# Side-chain changes in a minibinder against RsfS

Our target is the ribosomal silencing factor RsfS from Bacteriovoracales.

Target sequence: MANEFVVKEVNKIFKQEDDQTKKMALAAAWIVANYKGINIKIYDVSESSSLCDYNIIATAQNTTQAKTMIDEIQYNLKQHGAKVLSLEGVSDGEWILLDCGDVIVHVFQELSRDIFDLDELWSGYPQVEIPQEYYFEHPETQATPKSDSTDNYF

Starting minibinder: GVSLEDLRAETLAEMKAVFERLDREHGGKVTLEEVRAEYEKLEPELLAKVGGDPRLLEVYEAAAEHVMKKVEKEIERREARRAAGEDDDD

Predicted starting complex, target first:
């Protein structure tokens, strides 16, 4: 089941004034950060004009977390018009590739990220700035949907 | 089919061997243009193993870029030393 707090926060990202494909990349990054993914990068590869506009790379702490991130990303991007062209690597969880056409999401386990080193491949491309608040420990905003911060303790 | 790790290892090994051969043939004065020309000849053989698999493609590209960056740095270092006269009177 999709997380309603994730859906709400992703909807806010898609309401921003920006390019739709860039918002897809930012939404994917937000979801990864929400599920405590680390070392999140968005590479703008649009000048290469080969396969996509953005590659998002992140590290998950375990394969269950990686699968959860990918499931949430897939669901939310589909709600905003994405088509999933392929999904590779789910069974082992070491490197999951979600191809949404103009946006491709890569979720790695740490060792596999080091071995395959896509960061070096894209080191010469601009990176999209990820808003610092994506990293804040604000699970309280997602865990407390009410306006009053104290009424959820019970 | 080839594994992700096997393609990576093969790409690294093949490109390194090509550079080492060219370097010997050119007496340590191989140019970047000469290396790129040989890598263009090698690329179709390696890409044939990718077969449209998106992860294999990324593995090939990342491995190739890794080798290319190391080769570029080494050639630049050698050319800078020659321009500065550091190879003086060997």
């Amino acid at each position: 089941m999709a997380n309603e707090f994730v859906v709400k926060e992703v909807n806010k990202i898609f309401k921003q004034e920006d390019d739709q494909t860039k918002k897809m990349a930012l939404a994917a990054a937000w979801i990864v950060a929400n599920y405590k993914g680390i070392n999140i990068k968005i590479y703008d590869v649009s000048e290469s004009s080969s396969l996509c506009d953005y590659n998002i790379i992140a590290t998950a702490q375990n394969t269950t977390q990686a699968k959860t991130m990918i499931d949430e990303i897939q669901y939310n991007l589909k709600q905003h018009g994405a088509k999933v062209l392929s999904l590779e690597g789910v069974s082992d969880g070491e490197w999951i590739l979600l191809d949404c056409g103009d946006v491709i999401v890569h979720v790695f386990q740490e060792l596999s990220r080091d071995i395959f080193d896509l960061d070096e491949l894209w080191s010469g491309y601009p990176q999209v700035e990820i808003p610092q608040e994506y990293y804040f420990e604000h699970p309280e905003t997602q865990a407390t949907p009410k306006s009053d911060s104290t009424d959820n303790y019970f | 089919g080839v594994s992700l790790e096997d393609l990576r290892a093969e790409t690294l090994a093949e490109m390194k061997a090509v550079f080492e051969r060219l370097d010997r043939e050119h007496g340590g004065k191989v140019t970047l243009e000469e290396v790129r020309a040989e890598y263009e000849k090698l690329e179709p053989e390696l890409l044939a193993k990718v077969g449209g698999d998106p992860r294999l493609l990324e593995v090939y590209e990342a491995a190739a870029e890794h080798v290319m960056k190391k080769v570029e740095k080494e050639i630049e270092r050698r050319e800078a030393r020659r321009a500065a006269g550091e190879d003086d009177d060997d």

Every structure here is computed rather than measured, and so is every judgment of whether a change strengthens, weakens or preserves binding.

## P54R

We score the P54R candidate, and the predicted verdict is beneficial. In the binder's third helix, Pro54 rests against the target's Glu88 and Leu97. Arginine keeps those contacts, adds a backbone hydrogen bond to Glu88 and reaches the target's Asp99 with a salt bridge. Next door, the binder's Arg55 gains bonds to target residues Glu88 and Asp92. Positive charge seems to suit this acidic patch, and this becomes our working design.

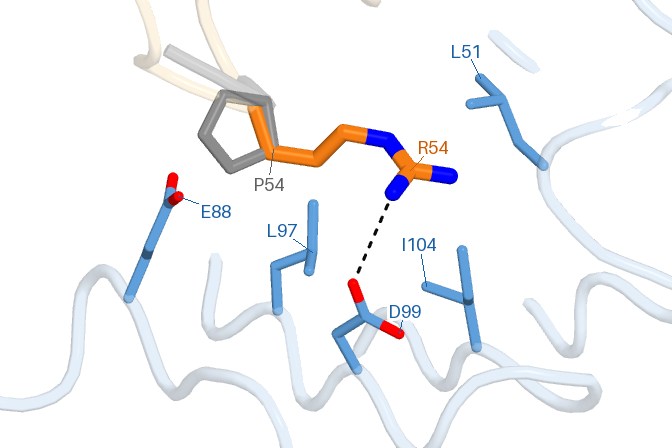
P54R near Glu88, Leu97 and Asp99, with the old side chain gray, the new one orange and target residues blue. Each close-up shows one of several predicted models, with close polar atoms joined by dashes; the text goes by what most predictions agree on, which may be fewer bonds.

## E5L+R8A

E5L+R8A versus the working design: a large predicted advantage to the working design. In the binder's first helix, Glu5 leans on the target's Phe116, while Arg8 hydrogen-bonds to the target backbone at Ile115. Alanine's side chain cannot make that bond, but with no reliable placement for the candidate, we cannot divide the blame.

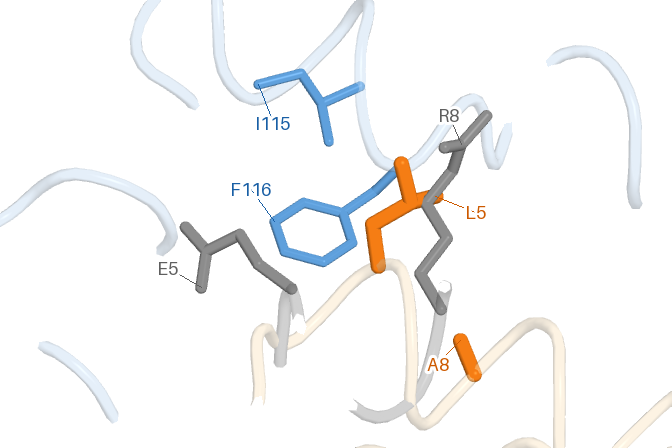
E5L+R8A beside the target's Ile115 and Phe116.

## R8E

Introduced into this binder, R8E is a major setback for predicted binding. The bond to the target's Ile115 disappears, glutamate finds no lasting partner, and the binder docks differently. Arginine can donate a hydrogen bond to a backbone carbonyl and glutamate cannot, which may explain the loss.

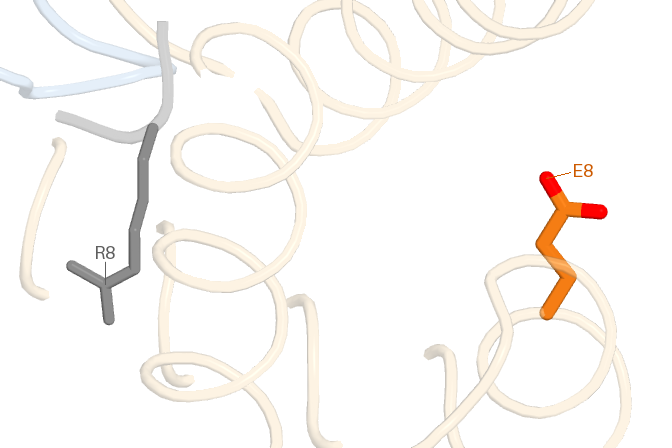
R8E, with the old binder laid onto the new pose and no target residue near enough to draw.

## A62M

Swapping in A62M is expected to leave us with a far weaker binder. Ala62, in the binder's third helix, sits against the target's Leu121. With methionine we get no trustworthy complex, so we can only infer that a long side chain lacks room here.

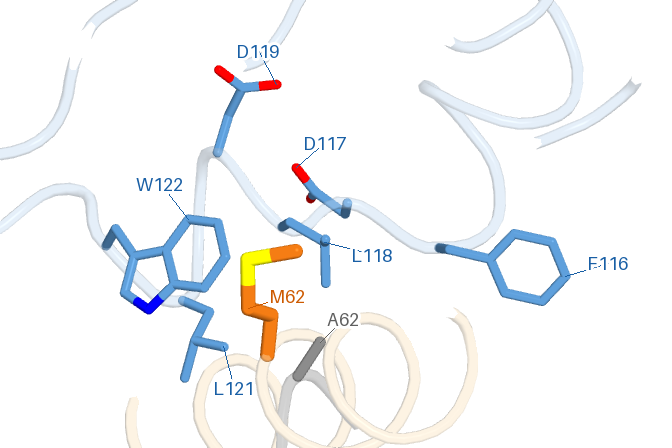
A62M laid onto the earlier pose, near the target's Phe116, Leu118, Leu121 and Trp122.

## E5R

So here's the deal with E5R: it is predicted to bind much worse. Binder residue 5 leaves the target's Phe116 for the area around Glu88 and Trp95, forming a salt bridge with Asp92. Those contacts sound attractive, but they belong to a different docking arrangement. The arginine may be competing for the patch that the binder's Arg55 normally occupies.

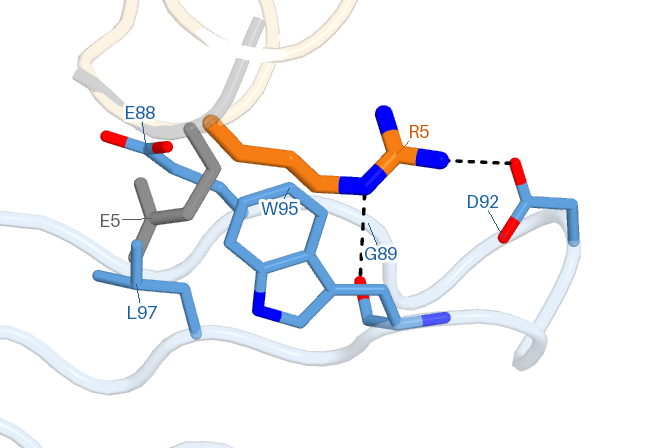
E5R near the target's Glu88, Asp92 and Trp95, with the old binder laid onto the new pose.

## D53N

We score D53N, and the computed verdict is strongly detrimental. Asp53, in a binder loop, lies close to the target's Glu88, so you might expect removing its negative charge to help. Yet asparagine only grazes Glu88, and the binder shifts. Its Arg54 loses the bonds to the target's Glu88 and Asp99, and its Glu5 comes off Phe116. Relieving repulsion is apparently not enough, and we still carry only P54R.

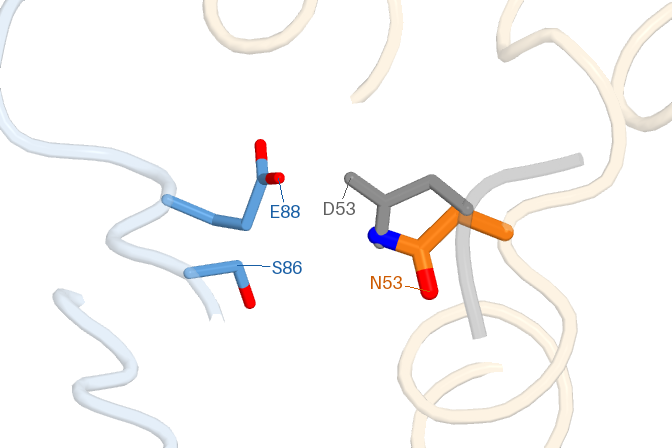
D53N near the target's Ser86 and Glu88, with the old binder laid onto the new pose.

## E65H

E65H against the working design: the predicted advantage goes to the candidate. Glu65, in the binder's third helix, touches the target's Leu121. Histidine keeps that contact, settles against the target's Glu120 and hydrogen-bonds to its backbone. The binder's Lys69 gains a salt bridge to Glu120, although its His66 lets go of that residue and its Arg55 loses the Asp92 bridge. Replacing an acid with a hydrogen-bond donor plausibly suits this acidic neighborhood. We carry E65H forward.

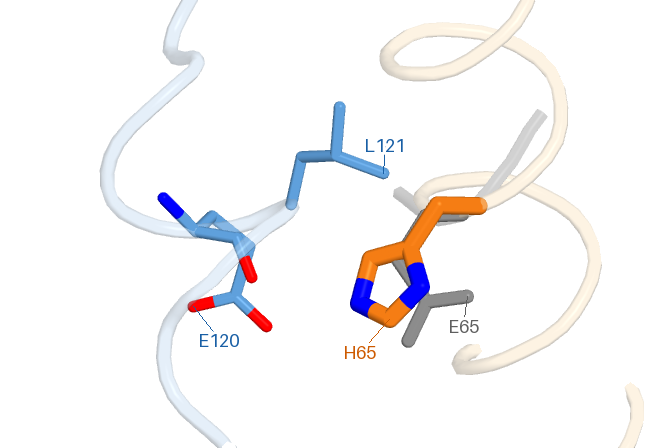
E65H beside the target's Glu120 and Leu121.

## R54K

In this binder, R54K is a neutral change for predicted binding. Lysine gives up arginine's contact with the target's Leu51 but preserves the Leu97 contact, the backbone bond to Glu88 and the Asp99 salt bridge. Either positive side chain seems to serve, and arginine stays.

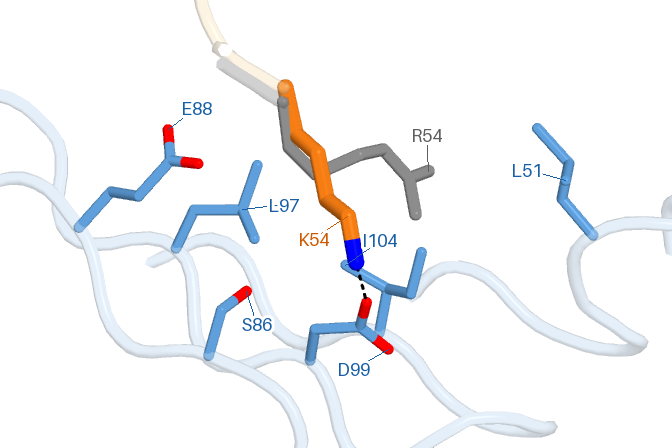
R54K among the target's Leu51, Glu88, Leu97 and Asp99.

## R54S

Swapping in R54S leaves a weaker binder, according to the prediction. Serine hydrogen-bonds to the target's Glu88 and touches Leu97, but loses Leu51 and the bridge to Asp99. Since lysine manages without Leu51, the missing salt bridge is the likelier cause.

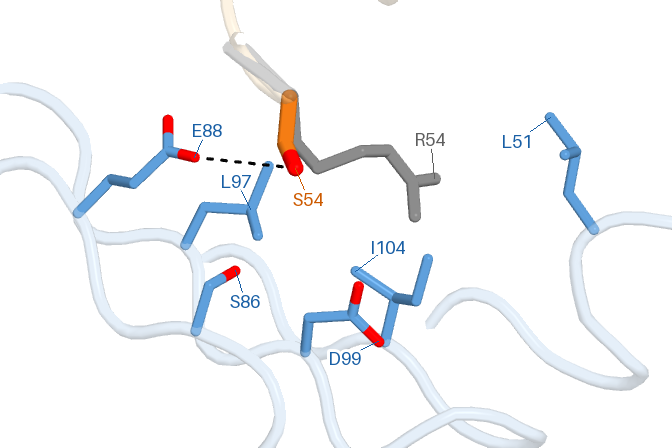
R54S among the target's Leu51, Glu88, Leu97 and Asp99.

## K69Y

Here's the story with K69Y: its modelled binding is worse. The binder's Lys69 forms a salt bridge with the target's Glu120, whereas tyrosine lies against Gly124. Elsewhere, the binder's Arg8 switches backbone partners, and its Arg54 and Arg55 lose their backbone bonds to the target's Glu88. The charge pair may help hold the third helix in register, and lysine stays.

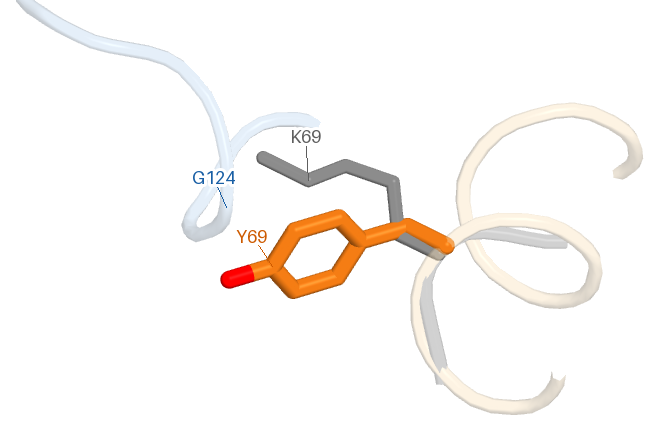
K69Y near the target's Gly124, with the old binder laid onto the new pose.

## E5R+A62G

We score E5R+A62G, and the predicted verdict is severely detrimental. Binder residue 5 again trades the target's Phe116 for the Asp92 patch in a different arrangement, while glycine retains little of alanine's contact with the target's Leu121. E5R already fares badly alone, so we cannot tell what glycine costs.

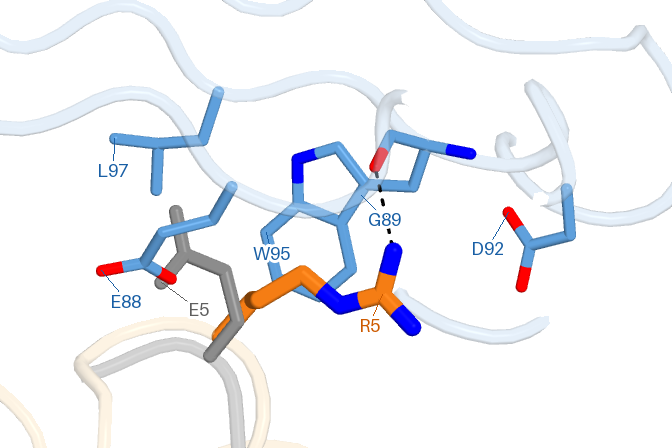
E5R from this pair, near the target's Glu88, Asp92 and Trp95, with the old binder laid onto the new pose.

## V59E

V59E versus the working design: the prediction heavily favors the working design. Val59, in the binder's third helix, nestles against the target's Trp95 and Phe116. The candidate cannot be placed with confidence, but burying a charge against those aromatic rings would probably be costly.

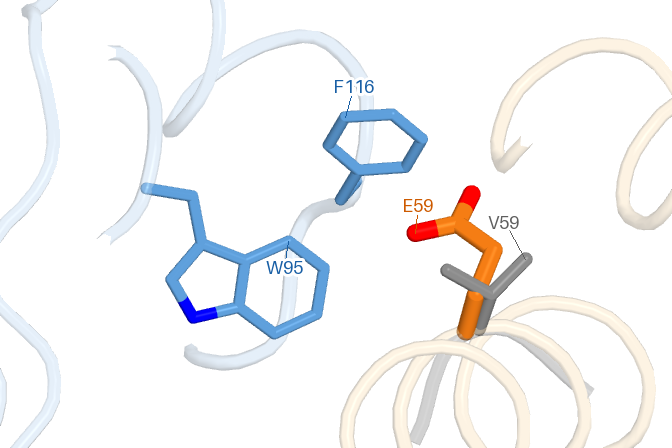
V59E laid onto the earlier pose, beside the target's Trp95 and Phe116.

## D53S+E58Y

Introduced together, D53S+E58Y improve predicted binding. In the binder's loop, Ser53 replaces a like-charge encounter with a hydrogen bond to the target's Glu88. In its third helix, Tyr58 keeps glutamate's contacts with the target's Trp95, Leu118 and Trp122, and extends to Leu51, Leu97, Ile104 and His106. The binder's Arg55 also regains its Asp92 bridge.

An aromatic ring looks well suited to this largely hydrophobic pocket, but neither change is tested alone, so the credit belongs to the pair. Both join the working design.

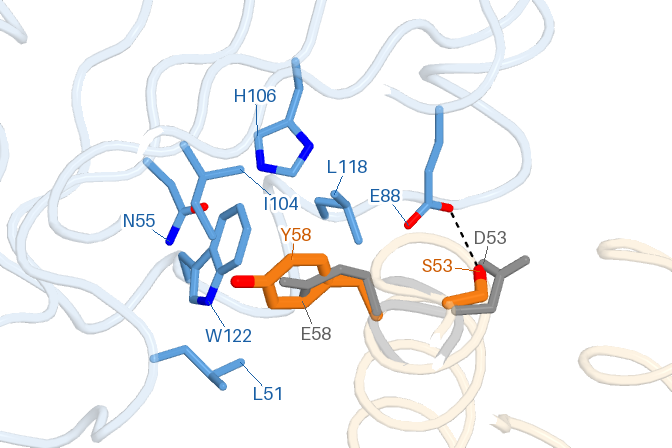
D53S+E58Y with target residues including Leu51, Glu88, Ile104, His106, Leu118 and Trp122.

## R55Y

Swapping in R55Y is predicted to leave a much weaker binder. Like arginine, tyrosine lies against the target's Glu88, Trp95 and Leu97 and bonds to the Trp95 backbone, but it makes no salt bridges with Glu88 and Asp92. Binder residues 53, 54 and 55 also lose their hydrogen bonds to Glu88. Packing apparently cannot stand in for charge here.

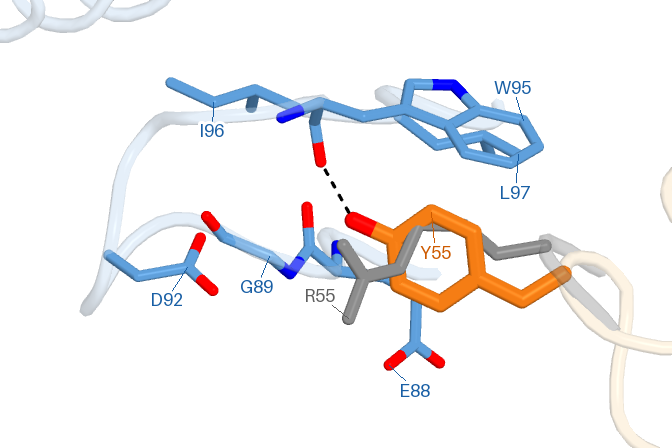
R55Y near the target's Glu88, Asp92, Trp95 and Leu97.

## V59Y+E61I

So here's the deal with V59Y+E61I: computed binding is far worse. The binder's Ile61 touches the target's Leu121, as glutamate does, while its Tyr59 keeps the target's Phe116 but loses Trp95. The binder's Arg8 also releases Ile115 and Phe116, and its Tyr58 releases Leu118. Excess bulk at position 59 is a reasonable suspicion, though the pair cannot prove it.

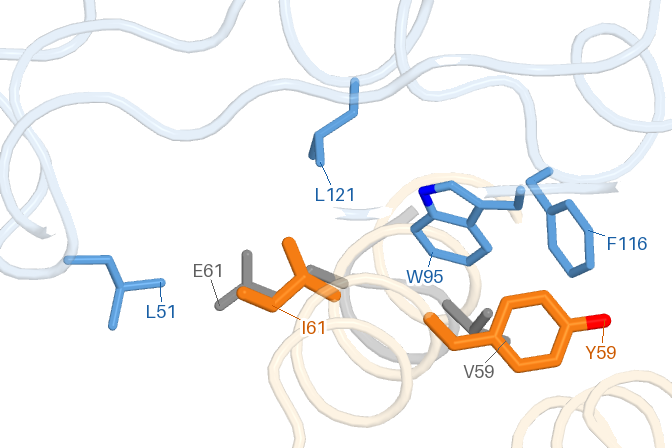
V59Y+E61I with the target's Leu51, Trp95, Phe116 and Leu121.

## P44Q

We score P44Q, and the predicted verdict is inconsequential. At this position in the binder's second helix, neither residue makes lasting contact with the target. The binder's His65 loses its bond to the target's Glu120 backbone without evident cost. Proline stays.

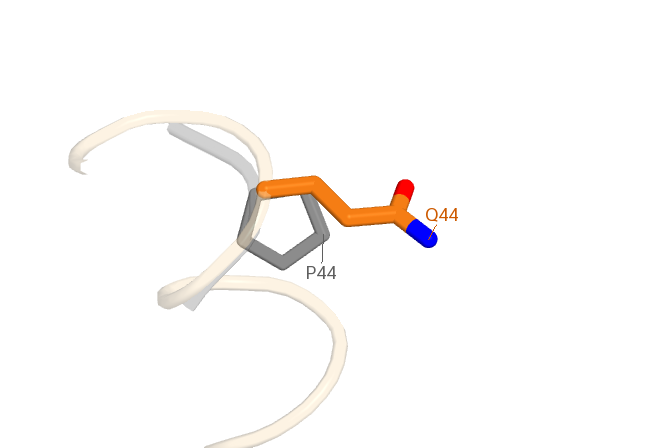
P44Q, with no target residue near enough to draw.

## What this target wants

The best design overall carries D53S+P54R+E58Y+E65H. It has a confidently modelled interface and is predicted to bind far better than the start.

Final sequence: GVSLEDLRAETLAEMKAVFERLDREHGGKVTLEEVRAEYEKLEPELLAKVGGSRRLLYVYEAAAHHVMKKVEKEIERREARRAAGEDDDD

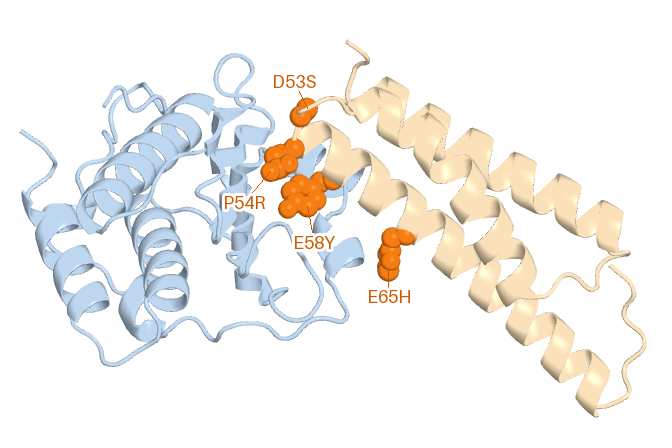
The final complex, with the target pale blue, the binder pale orange and side chains that differ from the start as orange spheres.

The predictions favor a hydrophobic center with charged flanks. In the center, the binder's Leu4 and Val59 cover the target's Trp95 and Phe116, an aromatic residue at 58 fills the adjoining pocket, and a small Ala62 meets the target's Leu121.

On one flank, they favor arginine or lysine at binder position 54 and arginine at 55, facing the target's Glu88, Asp92 and Asp99, along with serine at 53, tested only with Tyr58. On the other, they favor the binder's His65 and Lys69 against the target's Glu120. From the first helix, Arg8 supplies a hydrogen bond to the target backbone.

They argue against removing those positive charges, and against arginine at 5, asparagine at 53, a long side chain at 62, and an acid or possibly a large ring at 59.